Side-chain choices in a minibinder for a STAS/SEC14 domain-containing protein

The target is a STAS/SEC14 domain-containing protein from Cytophagales.

Target sequence: MHLINHHDYLRLSYRPDLRLLFMRWVRPVSSEEHREGYHVALALGREQACGCWLIDLRARGLASVEDFAWVLRAFRERLAEAVPAPRRIAYLVTPYQAEVMNERLRQLEPEVPEATRLGAAVQAFTEELPAQHWLQAGR

Starting binder sequence: HRVKSLDEIFEELREYARELEGRDLEKEGENIMFDLAYILLKIGRKNPALHAAAESLLERAMEEDDLAKIMEMMRDFYERYKGS

Structure prediction before any mutation:
């Protein structure tokens, strides 16, 4: 297991046995912390050549619409450029977060360039094992 | 198969600082920070004693709006820590 503890707000790991990257947010963060965490996470994904990520939002909460749009556009574009296929992003959310997250994905996903959308699939889950299974099925 | 040495990764940092000359931070800043984060991750992985210093450099660089100052931070990090 490759583990990075980024400050007090983000725990990153790569499980070689699963070939999955885990991005676990552990408290609410500022927009600056949010952006920095994705830069470090992508660096790990590049190092491990892993595009299949579980992003645990349960303790952090949902980012603003603007910050989430940055993830869906800028981050996914860079992920597709820097990390080989397959690429899947599973958001792990609480049941209370799930309706909001699904609505955001519905609203913002069509605005993402087609090449970027086809380069990495995105889905929300309320349970970890289904999220891991979906990530592994894409491989 | 070949894993780069810490010295080679430090040379990547130095070379990247030179590649930034003349770039437009407003237009290219996100890509620059993604690339810098990658180089710094590799350094901290090769020498865990440098993890905190690498993390501090990334945080400072992301808050800075002057590319020349960012380049100076990268060169100072190189000179201070190369050979570690």
């Amino acid at each position: 297991m490759h583990l990075i503890n980024h400050h007090d707000y983000l725990r990153l790991s790569y499980r070689p046995d699963l070939r999955l990257l885990f991005m676990r947010w552990v408290r609410p963060v500022s927009s600056e912390e949010h952006r920095e965490g994705y830069h470090v996470a992508l660096a790990l994904g590049r190092e491990q050549a892993c595009g299949c990520w579980l992003i645990d939002l349960r303790a952090r909460g949902l980012a603003s619409v603007e910050d989430f749009a940055w993830v869906l556009r800028a981050f996914r574009e860079r992920l597709a450029e820097a990390v080989p296929a397959p690429r899947r992003i599973a958001y792990l959310v609480t049941p209370y977060q799930a309706e909001v997250m699904n609505e955001r994905l519905r609203q913002l996903e069509p605005e993402v360039p087609e090449a970027t959308r086809l380069g990495a699939a995105v889905q929300a889950f309320t349970e970890e094992l289904p999220a891991q299974h979906w990530l592994q099925a894409g491989r | 198969h070949r894993v780069k040495s810490l010295d080679e990764i430090f040379e990547e940092l130095r070379e990247y600082a030179r590649e930034l000359e003349g770039r437009d931070l407003e237009k290219e800043g996100e890509n620059i920070m993604f690339d810098l984060a990658y180089i710094l991750l590799k350094i901290g992985r090769k020498n865990p004693a440098l993890h905190a210093a690498a993390e501090s450099l990334l945080e400072r660089a992301m808050e800075e709006d002057d590319l020349a100052k960012i380049m100076e931070m990268m060169r100072d990090f190189y000179e201070r820590y190369k050979g570690s």

All structures and binding effects here are computed, not measured.

Problem. The starting binder is the first template, the design a mutant must beat to replace it. On its second helix, E30 forms a salt bridge with target R35, hydrogen-bonds to H39 and rests against W70. What does E30V do?

Solution. The mutant is a poorer predicted binder. V30 still touches target W70 but gives up the polar contacts, which probably explains the cost. Elsewhere, the backbone of binder F34 gains a hydrogen bond to target H39, and binder R45 loses contact with target H2.

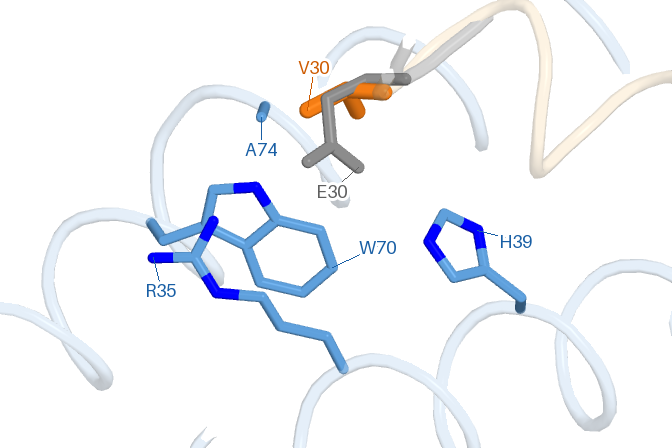
E30V is shown with the old side chain in gray, the new one in orange and target R35, H39, W70 and A74 in blue. Here and below, any dashes link polar atoms that lie close in one sampled model; the text counts only contacts that most of the models share.

Problem. Further along that helix, binder L41 lies against target I4, A43, L44 and E47, while binder R45 hydrogen-bonds to target H2 and pairs with E47. How do L41K and R45V fare together?

Solution. The pair is computed to be strongly unfavorable, and no reliable bound structure emerges. Burying a charge or removing a salt bridge could each be responsible.

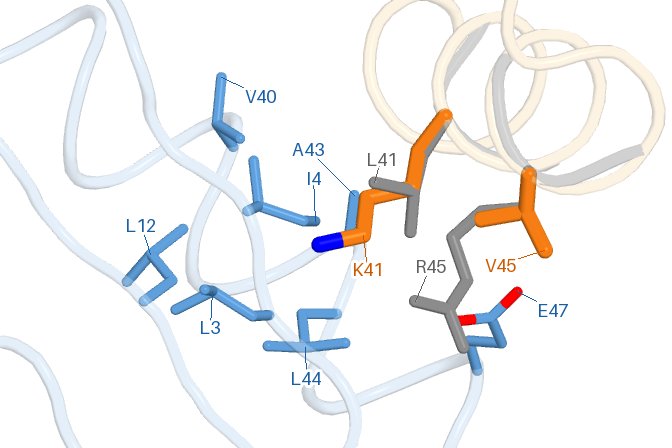
L41K and R45V are overlaid on the template's pose near target I4, A43, L44 and E47.

Problem. Binder Y38, on helix 2, covers target A43, R46 and E47. What follows from Y38W?

Solution. This is a much poorer predicted binder, with no dependable placement on the target. The larger ring system may not fit where tyrosine lies.

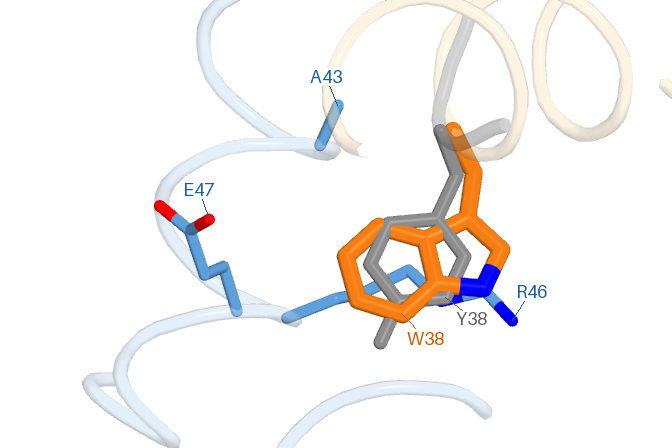
Y38W appears beside target A43, R46 and E47.

Problem. Binder E30 meets target R35, H39 and W70, and binder Y38 meets target A43, R46 and E47. What happens with E30Y plus Y38I?

Solution. The combination is computed to be highly unfavorable. Its contacts are uncertain, and the loss of the acid at 30 cannot be separated from the loss of the ring at 38.

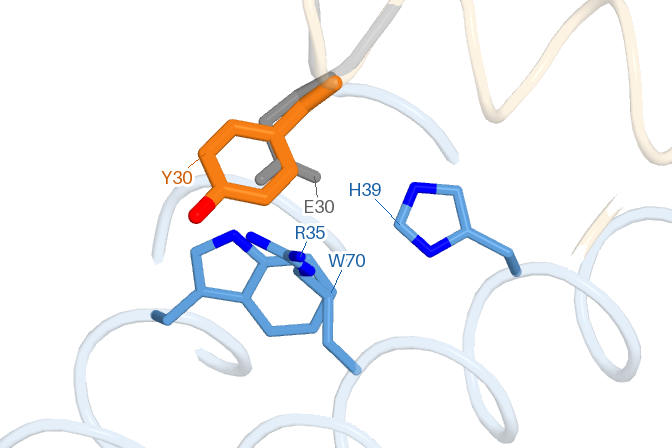
E30Y is overlaid on the template's pose beside target R35, H39 and W70.

Problem. Binder A37, on helix 2, sits against target H39. What is the effect of A37S?

Solution. Serine makes a poorer predicted binder. It keeps the contact and hydrogen-bonds to the backbone of target H39, but binder E30 loses its bond to that histidine. The new bond may not repay that loss and the cost of stripping water from a hydroxyl.

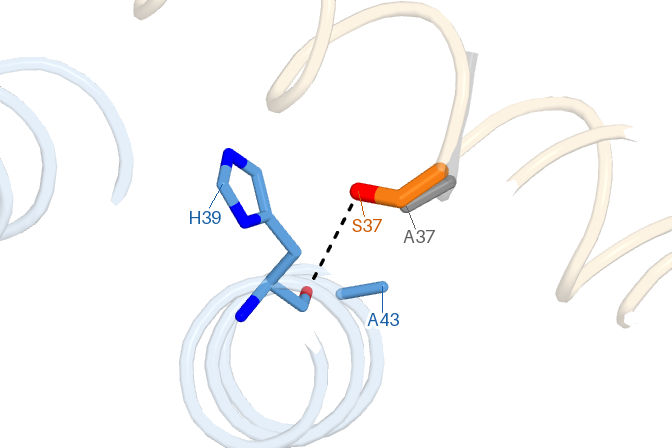
A37S is shown with target H39 and A43.

Problem. Binder N31, on helix 2, only grazes target R78. How does N31E compare?

Solution. The change is computed to be about neutral, so the template stays. E31 also just brushes target R78, apparently too loosely for the opposite charges to matter.

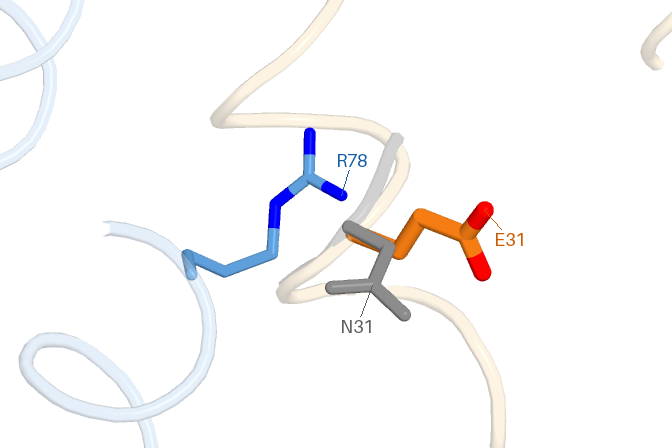
N31E appears next to target R78.

Problem. Binder F34, on helix 2, nestles among target H39, L42, W70, F75 and R78. What does F34Y do?

Solution. The mutant is a far poorer predicted binder and cannot be placed with confidence. This largely hydrophobic pocket may offer neither room nor a partner for the added hydroxyl.

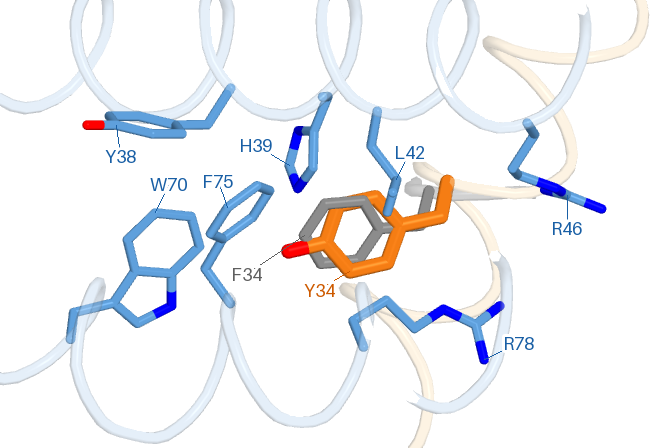
F34Y is shown among target H39, L42, W70, F75 and R78.

Problem. Binder L41 contacts target I4, A43, L44 and E47. How does L41N fare?

Solution. Asparagine is computed to be very unfavorable, leaving the binding geometry unresolved. A short polar amide is probably a poor match for this mostly nonpolar patch.

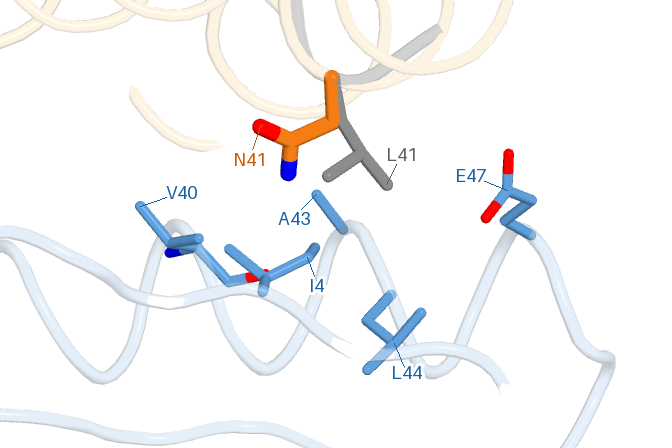
L41N is overlaid on the template's pose near target I4, A43, L44 and E47.

Problem. Binder D35, on helix 2, forms salt bridges with target R46 and R78, while binder L58, on helix 3, skims target E36 and V40. What comes of D35P with L58F?

Solution. The result is a much poorer predicted binder with no trustworthy pose. Proline removes the charge and may distort the helix, though the bulk of F58 could also contribute.

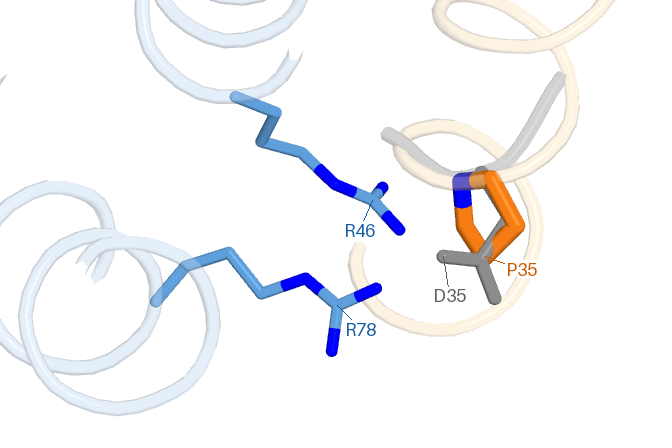
D35P is overlaid on the template's pose beside target R46 and R78.

Problem. Binder F34 fills the pocket around target L42, W70 and F75, and both it and binder A37 touch target H39. What about F34N with A37F?

Solution. Together they are computed to be strongly unfavorable, and the new contacts cannot be assigned. N34 may leave the pocket underfilled, F37 may crowd the target helix, or both.

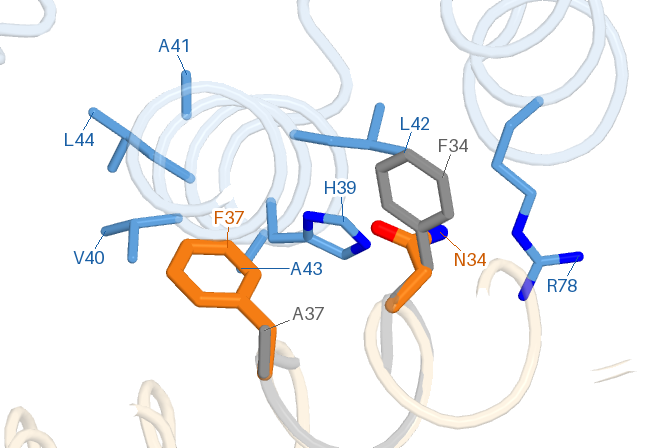
F34N and A37F are overlaid on the template's pose near target H39, L42, A43 and R78.

Problem. The ring of binder F34 touches target H39, L42, W70, F75 and R78. What is the effect of F34P?

Solution. This mutant is a poorer predicted binder, again without a reliable pose. Lost ring packing is a likely cause, but the contacts do not explain why proline costs less than tyrosine.

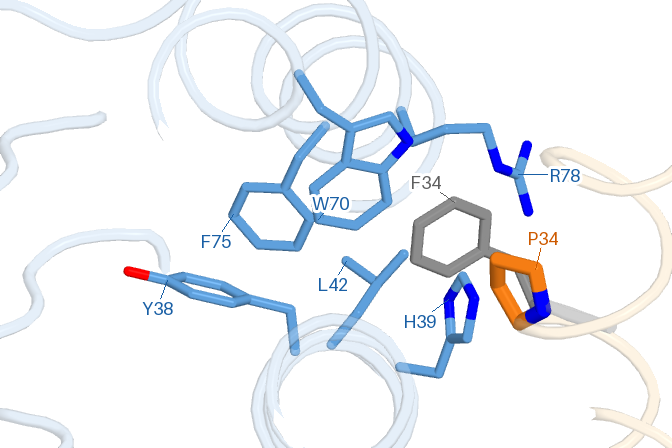
F34P appears among target H39, L42, W70, F75 and R78.

Problem. Binder K42, on helix 2, makes no consistent contact with the target. What does K42R do?

Solution. The mutant is a far better predicted binder and becomes the template. R42 lies against target E47. Both side chains are positive, so arginine's reach and broad guanidinium group may be what matters, although this contact alone hardly explains so large a gain.

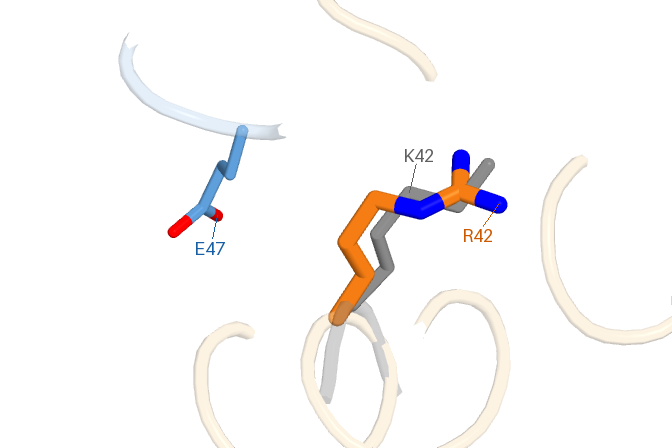
K42R is shown with target E47.

Problem. Binder L41 occupies the patch formed by target I4, A43, L44 and E47. With R42 in place, how does L41Q fare?

Solution. Glutamine is computed to be highly unfavorable. The binder adopts a different pose, in which Q41 merely grazes target L3. As with asparagine, the result suggests that a hydrophobic side chain here anchors the helix.

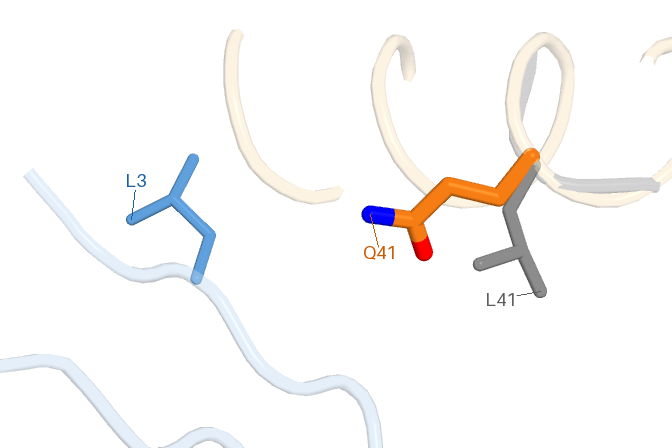
L41Q is shown near target L3, with the template overlaid on the mutant's pose.

Problem. Binder F34 is surrounded by target H39, L42, W70, F75 and R78. What follows from F34V?

Solution. Valine gives a much poorer predicted binder whose placement is uncertain. Hydrophobicity alone seems insufficient, and the pocket probably suits the size and shape of a plain phenyl ring.

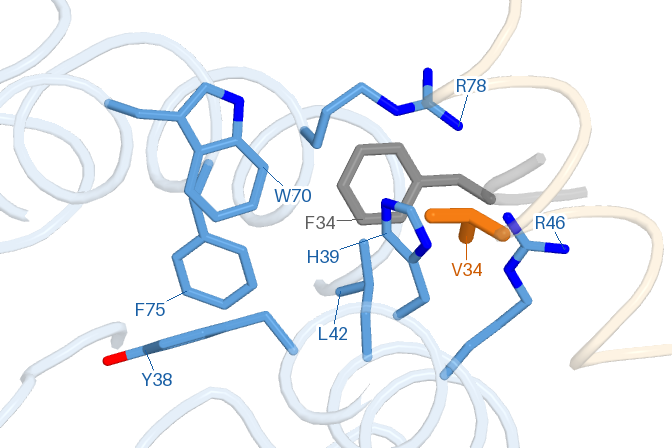
F34V is shown among target H39, L42, W70, F75 and R78.

Problem. Binder A37 touches target H39, and binder M62, on helix 3, lies across target R35, E36 and H39. How do A37L and M62H fare together?

Solution. These changes are computed to be very unfavorable, and no convincing complex results. Leucine may be too large, or histidine may lack methionine's pliable packing, but neither change is tested alone.

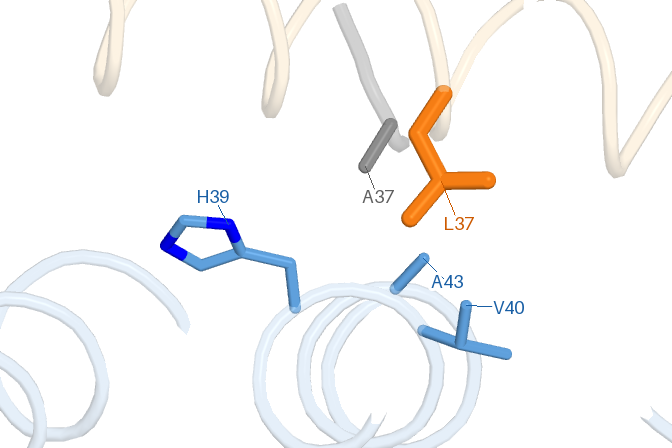
A37L appears beside target H39, V40 and A43.

Problem. In the current template, binder E30 rests on target W70 and hydrogen-bonds to it. What does E30K do?

Solution. Reversing the charge yields a far poorer predicted binder with no settled pose. Lysine cannot accept a hydrogen bond from the indole, and nearby target R35 may repel it.

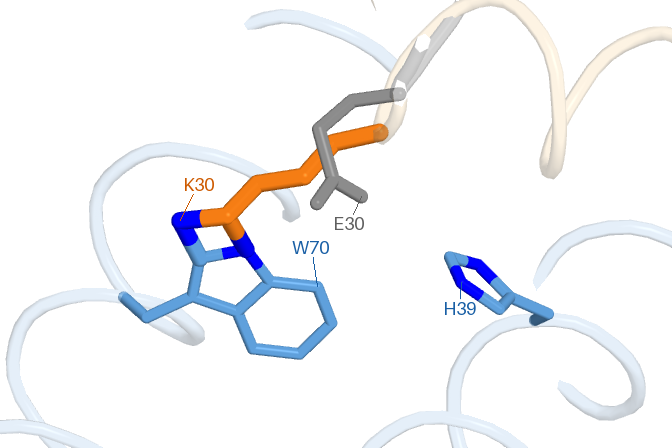
E30K is shown with target H39 and W70.

Problem. Binder E59, on helix 3, lies against target E36, which is also negative. What is the effect of E59R?

Solution. The change is computed to be favorable and joins K42R in the template. R59 forms a salt bridge with target E36 and touches both it and H7, so replacing repulsion with attraction is the likely reason. Binder E55 also gains contact with target H7, including a hydrogen bond to its backbone.

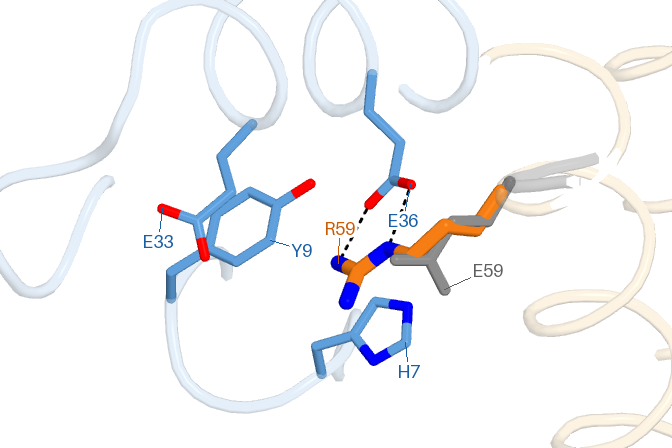
E59R appears with target H7, Y9, E33 and E36.

Problem. Binder E30 now pairs with target R35, hydrogen-bonds to H39 and W70, and leans on W70. Binder E55, on helix 3, touches target H6 and H7, hydrogen-bonding to H6 and the backbone of H7. What comes of E30D with E55M?

Solution. This is a better predicted binder, and both changes are kept. D30 retains its bond and packing with target W70 and adds A74, but gives up R35 and H39. M55 trades hydrogen bonds for packing against target H6 and V40. Elsewhere, the backbone of binder F34 gains a hydrogen bond to target H39, binder H51 loses its bond to the backbone of target N5, and binder R59 loses its packing with target E36 while keeping the salt bridge. A snugger acid or added nonpolar contact could explain the gain, so neither change can take the credit alone.

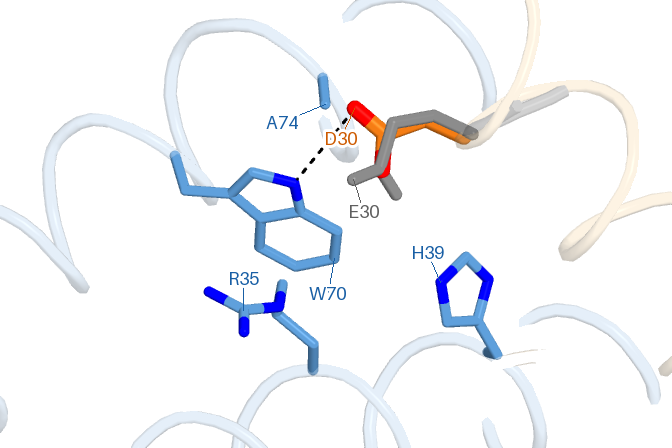
E30D is shown with target R35, H39, W70 and A74.

The best design of the series carries E30D, K42R, E55M and E59R. It is a far better predicted binder than the start, with a confidently modelled interface.

Final binder sequence: HRVKSLDEIFEELREYARELEGRDLEKEGDNIMFDLAYILLRIGRKNPALHAAAMSLLRRAMEEDDLAKIMEMMRDFYERYKGS

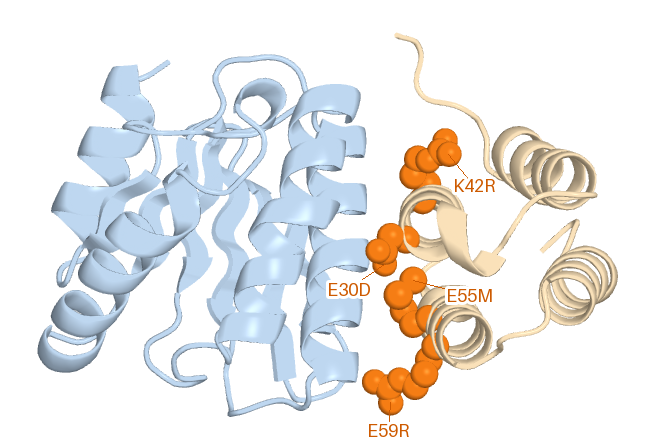
The whole final complex shows the target in pale blue, the binder in pale orange and the side chains that differ from the start as orange spheres.

For this target, the predictions favor a nonpolar core on binder helix 2. That means phenylalanine at 34 for the pocket around target L42, W70 and F75, and leucine at 41 against target I4, A43 and L44. Between them, a small alanine at 37 suits target H39, and tyrosine at 38 covers target A43, R46 and E47.

Around that core, they favor matched polar groups: an acid at binder position 30 bonding to target W70, arginine at 42 beside target E47, and arginine at 59 opposite target E36. Methionine at 55 is supported only in combination with aspartate at 30. Binder D35 (paired with target R46 and R78), R45 (paired with target E47) and M62 (across target R35, E36 and H39) look worth keeping, though each is changed only alongside another residue.

The predictions argue against polar side chains at binder positions 37 and 41, valine or lysine at 30, and an acid facing target E36. They also argue against replacing the binder's F34 or Y38, even with a closely related aromatic residue.